An arginine following two lysines stands out on the binding surface of this target, a MoaD/ThiS family protein from unclassified Methanosarcinaceae. Their basic loop adjoins a largely nonpolar patch near the C-terminus.

Target sequence: MKITILAYGRLREYFPEKTETAFSENTDLKEILRQFSLENDDGGSLLFDCSGHLRRNIIVQVNKKRIVCDSAASFFPKDGDEIILYPPVSGG

The starting binder, an antibody Fv: VH: QVQLVQSGAEVKKPGSSVKVSCRASGGTFSESTISWVRQAPGQGLEWMGGIILIIGLIHYAQKFQGRVTITADASTSTAYMELSSLRSEDTAVYYCAREEYKYDSDSDPDLGIIVYWGQGTLVTVSS VL: AIRMTQSPSSVSASVGDRVTITCRASQSIDSLLAWYQQKPGKAPKLLIYSASRLQSGVPSRFSGSGSGTDFTLTISSLQPEDFATYYCQQFLEIEYTFGPGTKVDIK

Co-folded model of the target and the binder:
């Protein structure tokens, strides 16, 4: 399946704005993000902690719907889906 | 501290367009999400669309797709909503509103929470 | 789009009464629901976010509960200033949708 990943905010310091790549069918969102995080070690640390957990402070949207951290491993994107990633705005 | 000030009331003819402005002060405009919500007399709230400025993404409710244009000007901290091909049923108060992220390190960030509302702009469409 | 319904459409109650308003989503929205109060001629005001979290400055007599599809706003002891219309709103999907509102009248 072909997936588009759009990175925003501080993530653009480490990742391309747009990444198009292919994944095996039935690859879950958490695994997609893990593979994406390997493209840049410093950028990857914004997505995953040192224990390999997806960080809760990254906003993930697929098809205009927020996917919360605990649902990422059970969410299965479809061919042509767009994944939007951005950190929350400053923690004010 | 965040304030949203909208343009004044307007009276329009059917078939014309209206453009409502929403000037923000306080907070960081470029990192905000601005929604437009309308309310016809005696009716409920209806989300029309919004702009997520941090990612430059604009969404419209399906009902308004093709008639609504949402824009923003970061240099003036102002969002705009333009509704075209006006009909009498478009008579309503139009609100701009700003979302705030609610973040706790032990939970997912909450987005989509509308905290700040403009004063509303009455648009009357009559012949 | 996710459809929201509210019950009752209106309620008349006395000062000091406990008032309960329900909201139902057409599909699970987890806890991504907010409650708003609107008085005549005013913009809506946020009361509750994330189903149960009280917005700063909102009196503690307001509380929210629920997850999934069924949600409740409770006013534990109705005050004269609570005469208003109350709306729920889902924010799981970007096309946000509001419930039709519940009008609370003071007897």
């Amino acid at each position: 399946m072909k997936i588009t990943i759009l990175a925003y905010g501080r993530l653009r310091e480490y990742f391309p704005e747009k990444t198009e790549t292919a994944f095996s069918e039935n690859t879950d969102l958490k695994e997609i993000l893990r593979q994406f995080s390997l493209e840049n070690d410093d950028g990857g640390s914004l997505l995953f902690d040192c224990s390999g957990h997806l960080r809760r402070n990254i906003i993930v949207q697929v098809n205009k719907k927020r996917i919360v951290c605990d649902s990422a491993a059970s969410f299965f994107p479809k061919d042509g889906d767009e994944i939007i990633l951005y950190p929350p705005v400053s923690g004010g | 501290q965040v304030q949203l000030v909208q343009s004044g009331a307007e009276v329009k003819k059917p078939g014309s367009s209206v453009k409502v402005s929403c000037r923000a002060s306080g907070g960081t405009f470029s990192e905000s999400t601005i929604s437009w919500v309308r309310q016809a007399p005696g009716q409920g709230l209806e989300w029309m669309g919004g702009i997520i400025l941090i990612i430059g993404l604009i969404h419209y409710a399906q009902k308004f797709q093709g008639r609504v244009t949402i824009t923003a000007d970061a240099s003036t901290s102002t969002a705009y909503m333009e509704l075209s091909s006006l009909r009498s049923e478009d008579t309503a108060v139009y609100y701009c509103a700003r979302e705030e992220y609610k973040y706790d390190s032990d939970s997912d960030p909450d987005l989509g929470i509308i905290v700040y509302w403009g004063q509303g702009t009455l648009v009357t469409v009559s012949s | 789009a996710i459809r929201m319904t509210q019950s009752p459409s209106s309620v008349s109650a006395s000062v000091g009464d406990r008032v309960t308003i329900t909201c139902r989503a057409s599909q699970s929205i987890d806890s991504l629901l907010a409650w708003y109060q609107q008085k005549p001629g005013k913009a809506p005001k946020l009361l509750i976010y994330s189903a149960s979290r009280l917005q700063s400055g909102v009196p503690s007599r307001f509380s929210g509960s629920g997850s999934g599809t069924d949600f409740t706003l409770t006013i534990s002891s109705l005050q004269p200033e609570d005469f208003a219309t109350y709306y729920c709103q889902q924010f799981l999907e970007i096309e946000y949708t509001f419930g039709p509102g519940t009008k609370v009248d003071i007897k």

The structures and binding outcomes described here all came from computation, not measurement. HC and LC mark the binder's heavy and light chains, each numbered sequentially; residues without a chain label belong to the target.

Initially, CDR-L3 lay along K64, K65 and R66, CDR-H2 covered Y8, Y86 and V89, and CDR-H3 reached R56, I59, P88 and neighboring residues. Each variant was built on and compared with the reference, the best design up to that point.

HC D108Y + LC L92F was computed to be unfavorable. In CDR-H3, HC D108 had formed a salt bridge with R56 and a hydrogen bond to the C69 backbone, while LC L92 in CDR-L3 lay against K65. Tyrosine cannot keep that charge pairing, but the variant could not be placed reliably, leaving the cause uncertain.

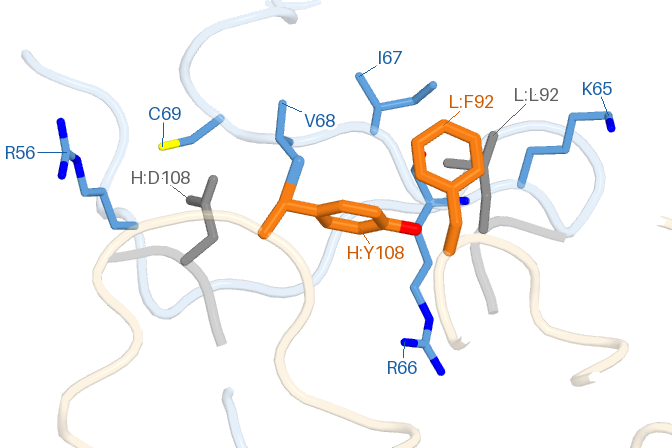
HC D108Y + LC L92F near target R56, K65, R66 and C69, with old side chains gray, new ones orange and target residues blue. In every panel, a dashed line is a polar contact in that particular model; only those that persist from model to model count as bonds in the text.

With HC I55L + HC S107Y + LC L92Y, predicted affinity fell. HC I55 in CDR-H2 had rested on Y8 and Y86, and HC S107 had only grazed R56. No dependable pose emerged. Like the preceding variant, this one put a ring at LC 92, which may have crowded the basic loop.

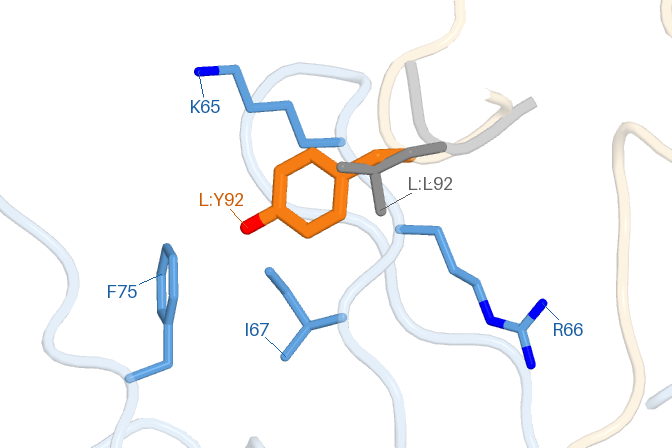
LC L92Y beside target K65, R66 and I67.

HC I54P + HC Y101R + HC D108E lowered predicted affinity and left the binding mode unresolved. HC I54 had touched V89, and HC Y101 in CDR-H3 had covered I59, P88 and V89. Arginine plausibly suited that nonpolar patch poorly, although proline could also have distorted CDR-H2, and glutamate could have shifted the R56 salt bridge.

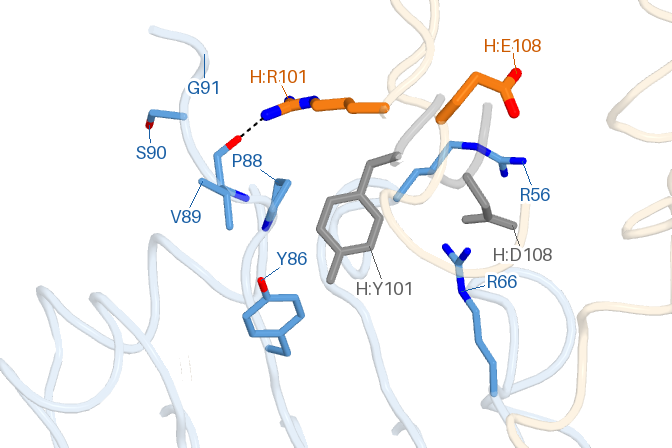
HC Y101R + HC D108E with target R56, Y86, P88 and V89.

HC L57K + HC Y101W + HC D110F was computed to be favorable and became the reference. HC K57 settled against I84, which leucine had hardly reached. The tryptophan covered I59, Y86 and V89, and HC F110 met N57, I59 and V89, where aspartate had merely brushed R66. Burying more nonpolar surface probably helped, outweighing contacts lost by HC D108 and HC P109, though no replacement was tested alone.

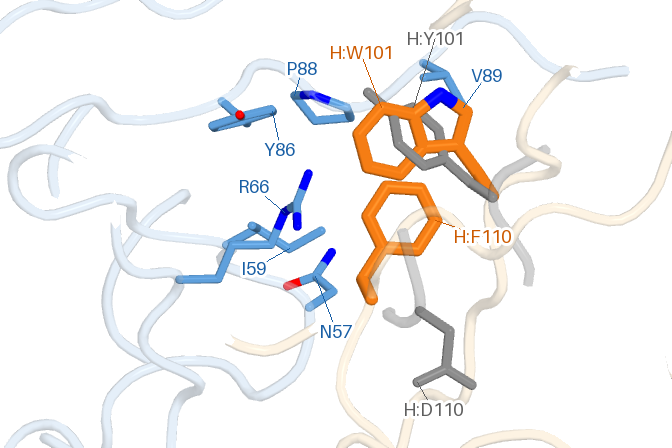
HC Y101W + HC D110F among target N57, I59, Y86 and V89.

Predicted affinity fell sharply with HC W101F + LC I94D, which gave no trustworthy pose. Phenylalanine offered less surface to the patch under HC W101. LC I94 had leaned on Q61 and K64 while hydrogen-bonding to K64 backbone to backbone, and aspartate removed that nonpolar cover.

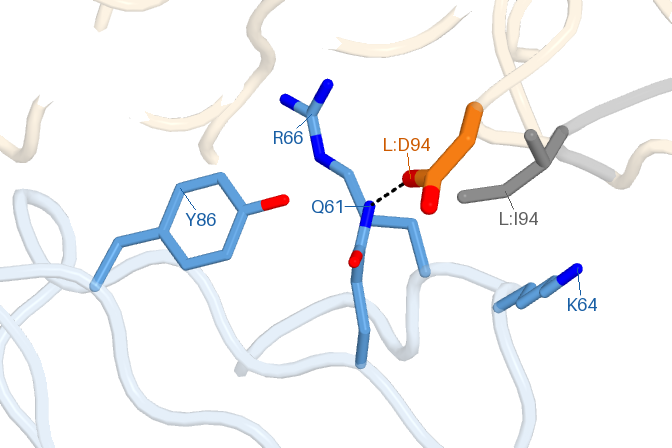
LC I94D near target Q61, K64 and R66.

HC I54F + HC S107E was computed to be strongly unfavorable. HC I54 had by then been lying against Y86 and P87, where a rigid ring may have been too bulky. Glutamate might have complemented R56, which HC S107 skimmed, but no reliable structure showed such a pairing.

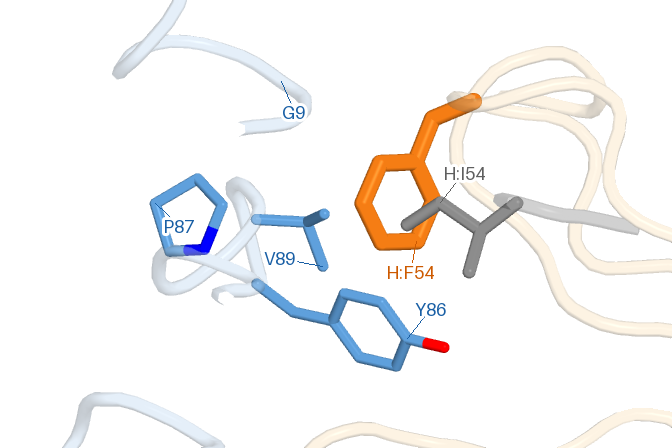
HC I54F beside target Y86, P87 and V89.

For HC D106P + LC Y96R, the fall in predicted affinity was large and the pose uncertain. HC D106 had hydrogen-bonded through its backbone to R56, and proline restricts backbone shape. LC Y96 in CDR-L3 had touched and hydrogen-bonded to R66, so its replacement probably set one positive charge against another.

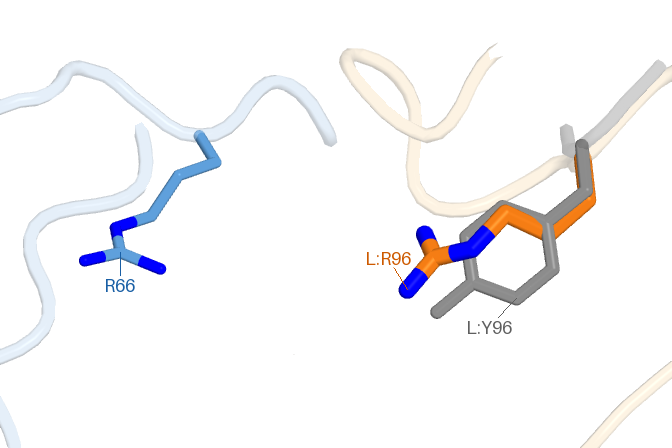
LC Y96R and target R66.

HC F110K + LC I94Y brought a steep fall in predicted affinity, with no clear placement on the target. Lysine put a charge where HC F110 had covered N57, I59 and V89, a likely penalty. The effect of tyrosine beside Q61 and K64 could not be separated from it.

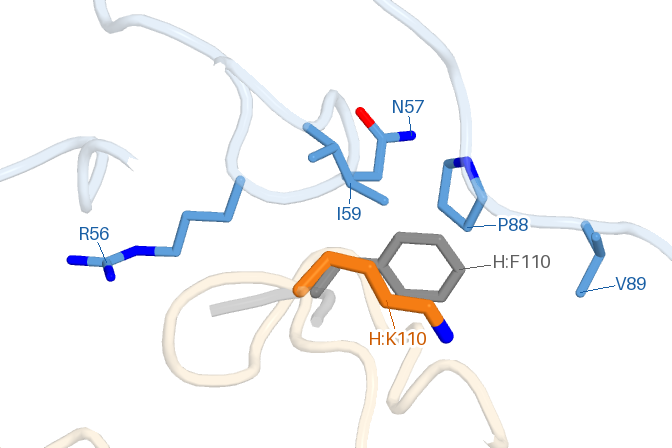
HC F110K near target N57, I59 and V89.

HC E31Y + HC Y103L + HC L111W left predicted affinity essentially unchanged, and the reference stood. HC Y31 in CDR-H1 made firmer contact with V89, and HC W111 reached I59, where leucine had only skirted V68. However, HC L103 loosened the tyrosine's contact with N57, and the bond from HC D106 to R56 disappeared. Gains and losses may have canceled.

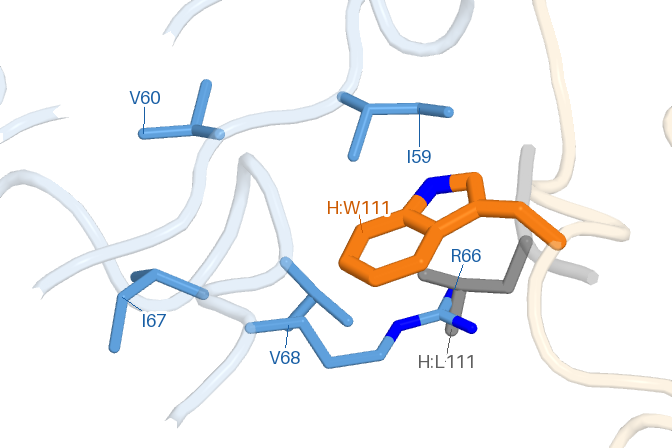
HC L111W with target I59, R66 and V68.

Predicted affinity rose with LC L92T + LC I94F, and both replacements were carried forward. The backbone hydrogen bonds to R66 and K64 survived. The smaller threonine gave up contact with K65, which LC E93 took over, while phenylalanine stayed against K64 but left Q61. A better fit along the basic loop is possible, though the contacts did not clearly explain the gain.

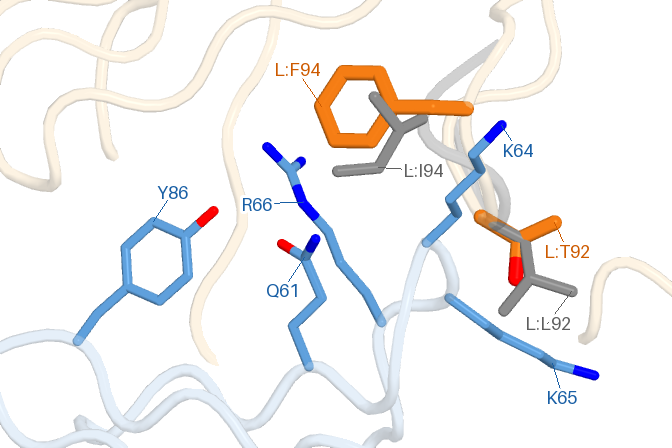
LC L92T + LC I94F along target Q61, K64, K65 and R66.

HC I54L + HC I58T was computed to be strongly favorable and gave the next reference. Leucine touched Y86 and P87 just as isoleucine had, and neither residue at HC 58 made lasting target contact. Elsewhere, HC T33 gained a hydrogen bond to R66 and HC F110 reached G91. The benefit may therefore have been indirect, through the seating of CDR-H2.

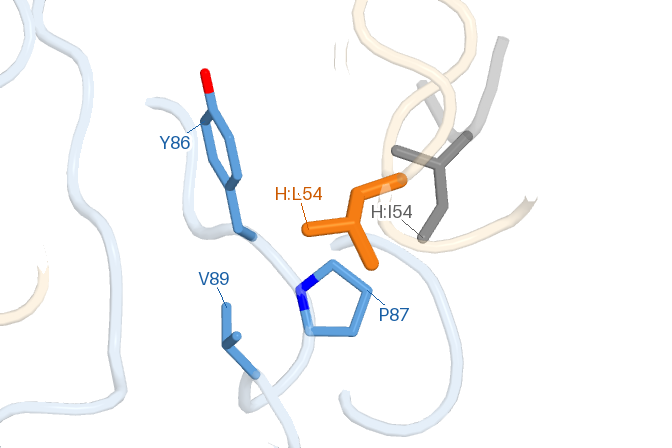
HC I54L against target Y86, P87 and V89.

With HC G112D + LC D30Y, predicted affinity dropped markedly. HC D112 in CDR-H3 made a backbone hydrogen bond to R66, which glycine had scarcely touched. LC Y30 in CDR-L1 reached V68 and S71, where aspartate had no persistent partner, and HC K57 paired with E82. Yet HC T33 lost R66, HC I52 lost Y86 and HC L54 lost P87, suggesting that the new contacts came at the expense of the existing fit.

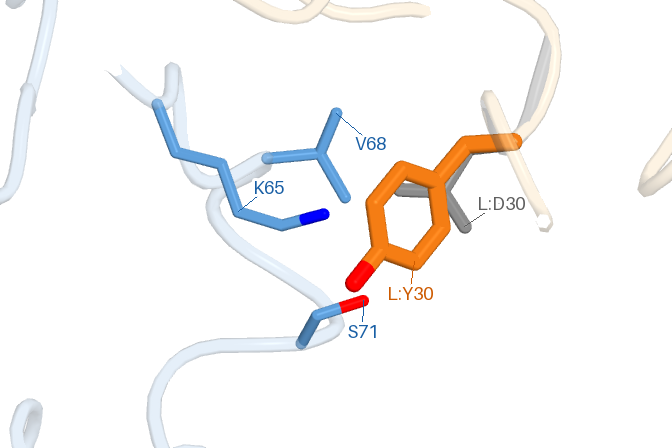
LC D30Y near target K65, V68 and S71, with the old binder laid onto the new pose.

HC L54I + LC T92L + LC F94I, which restored starting residues, was computed to be unfavorable. HC I54 kept Y86 and P87, and LC I94 regained Q61, but LC L92 sat only loosely against the basic loop and HC H59 lost a hydrogen bond to Q61. This agreed with the earlier preference for LC T92 and LC F94 together.

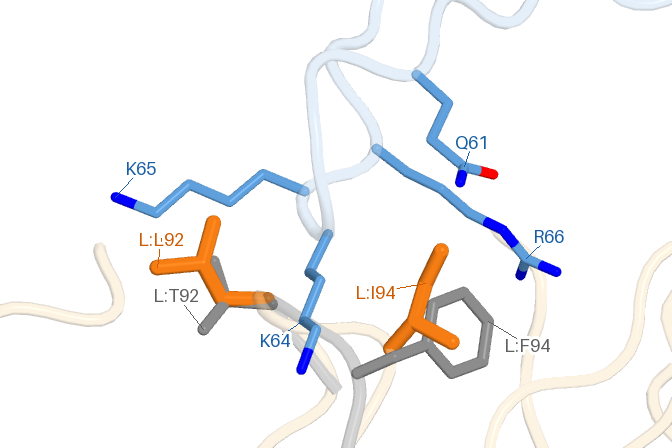
LC T92L + LC F94I beside target Q61, K64, K65 and R66.

HC L54I + HC E100D + HC G112D raised predicted affinity and became the reference. HC 54 again kept its partners. HC D100 in CDR-H3 touched V89, where glutamate had no stable contact, and HC D112 had no steady partner. HC K57 formed a salt bridge with E82 and HC W101 moved from Y86 to R66, while hydrogen bonds from HC T33 and HC H59 were lost. Because HC L54I and HC G112D had each appeared in an unfavorable variant, their effects probably depended on the accompanying replacements.

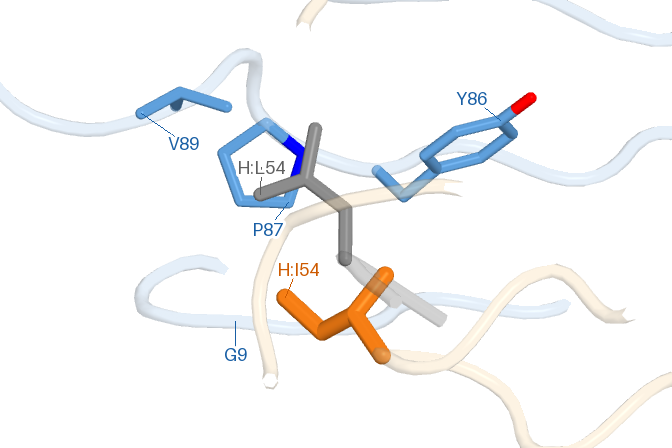
HC L54I near target Y86, P87 and V89.

Predicted affinity fell with HC F110Y + LC E93W. HC F110 no longer touched the target consistently, and neither did tyrosine. LC E93 had lain against K64 and K65, whereas tryptophan kept only K65, and the backbone bond from HC P109 to R56 vanished. Removing a negative charge beside the lysines may have contributed.

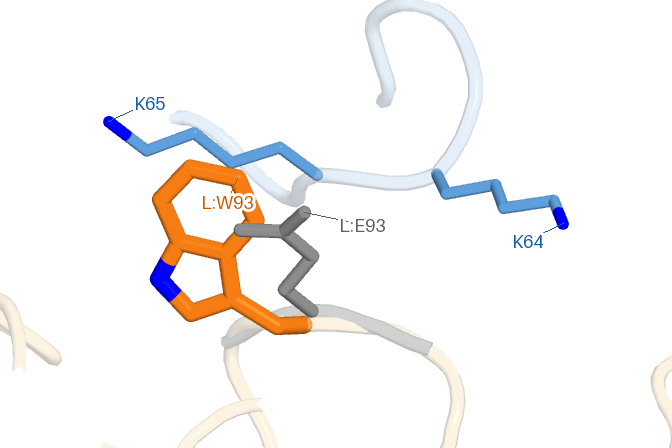
LC E93W with target K64 and K65.

LC D30Y + LC F94D was computed to be highly unfavorable, and its pose could not be established. LC D30 had come to touch V68, and LC F94 had covered K64 and R66. Aspartate at LC 94 thus again accompanied a large predicted loss despite the basic neighbors, suggesting a need for nonpolar bulk. Tyrosine at LC 30 had also appeared in a large loss, however, so neither was singled out.

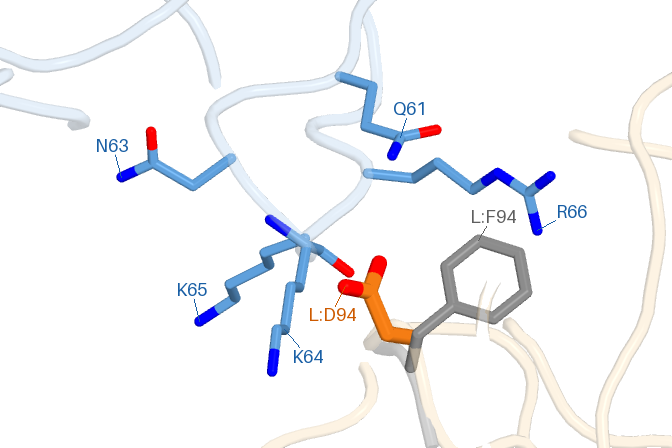
LC F94D near target K64, K65 and R66, with the variant laid onto the earlier design's pose.

The best design overall carried HC L57K + HC I58T + HC E100D + HC Y101W + HC D110F + HC G112D + LC L92T + LC I94F. Its predicted affinity was far above that of the start, and its interface was modelled with confidence.

Its sequence: VH: QVQLVQSGAEVKKPGSSVKVSCRASGGTFSESTISWVRQAPGQGLEWMGGIILIIGKTHYAQKFQGRVTITADASTSTAYMELSSLRSEDTAVYYCAREDWKYDSDSDPFLDIIVYWGQGTLVTVSS VL: AIRMTQSPSSVSASVGDRVTITCRASQSIDSLLAWYQQKPGKAPKLLIYSASRLQSGVPSRFSGSGSGTDFTLTISSLQPEDFATYYCQQFTEFEYTFGPGTKVDIK

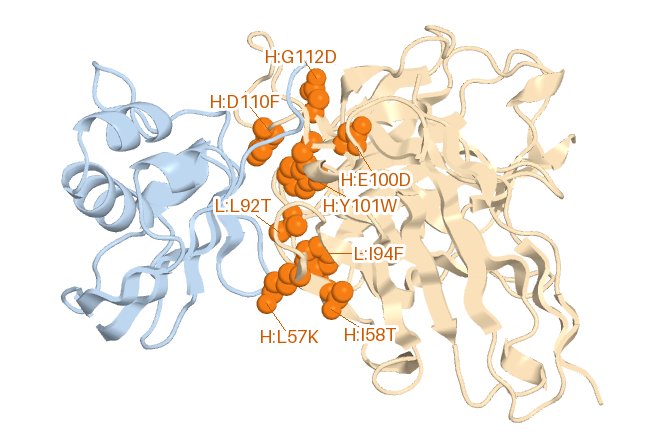
The final complex, with the target pale blue, the binder pale orange and side chains differing from the start as orange spheres.

The predictions favored a binder that surrounded R66, with a salt bridge from HC E99, a hydrogen bond from LC Y96 and the ring of HC W101, which also met I59 and V89. Along K64 to R66, they favored CDR-L3 backbone hydrogen bonds, with small threonine at LC 92, glutamate at LC 93 and phenylalanine at LC 94. Y8, I84, Y86 and P87 suited aliphatic side chains at HC 52, 54 and 55, flanked by HC K57 paired with E82.

Although no replacement was tested singly, the predictions argued against positive charge at HC 101, HC 110 or LC 96, aspartate at LC 94, proline at HC 54 or 106, and rings at HC 54, LC 30, LC 92 or LC 93.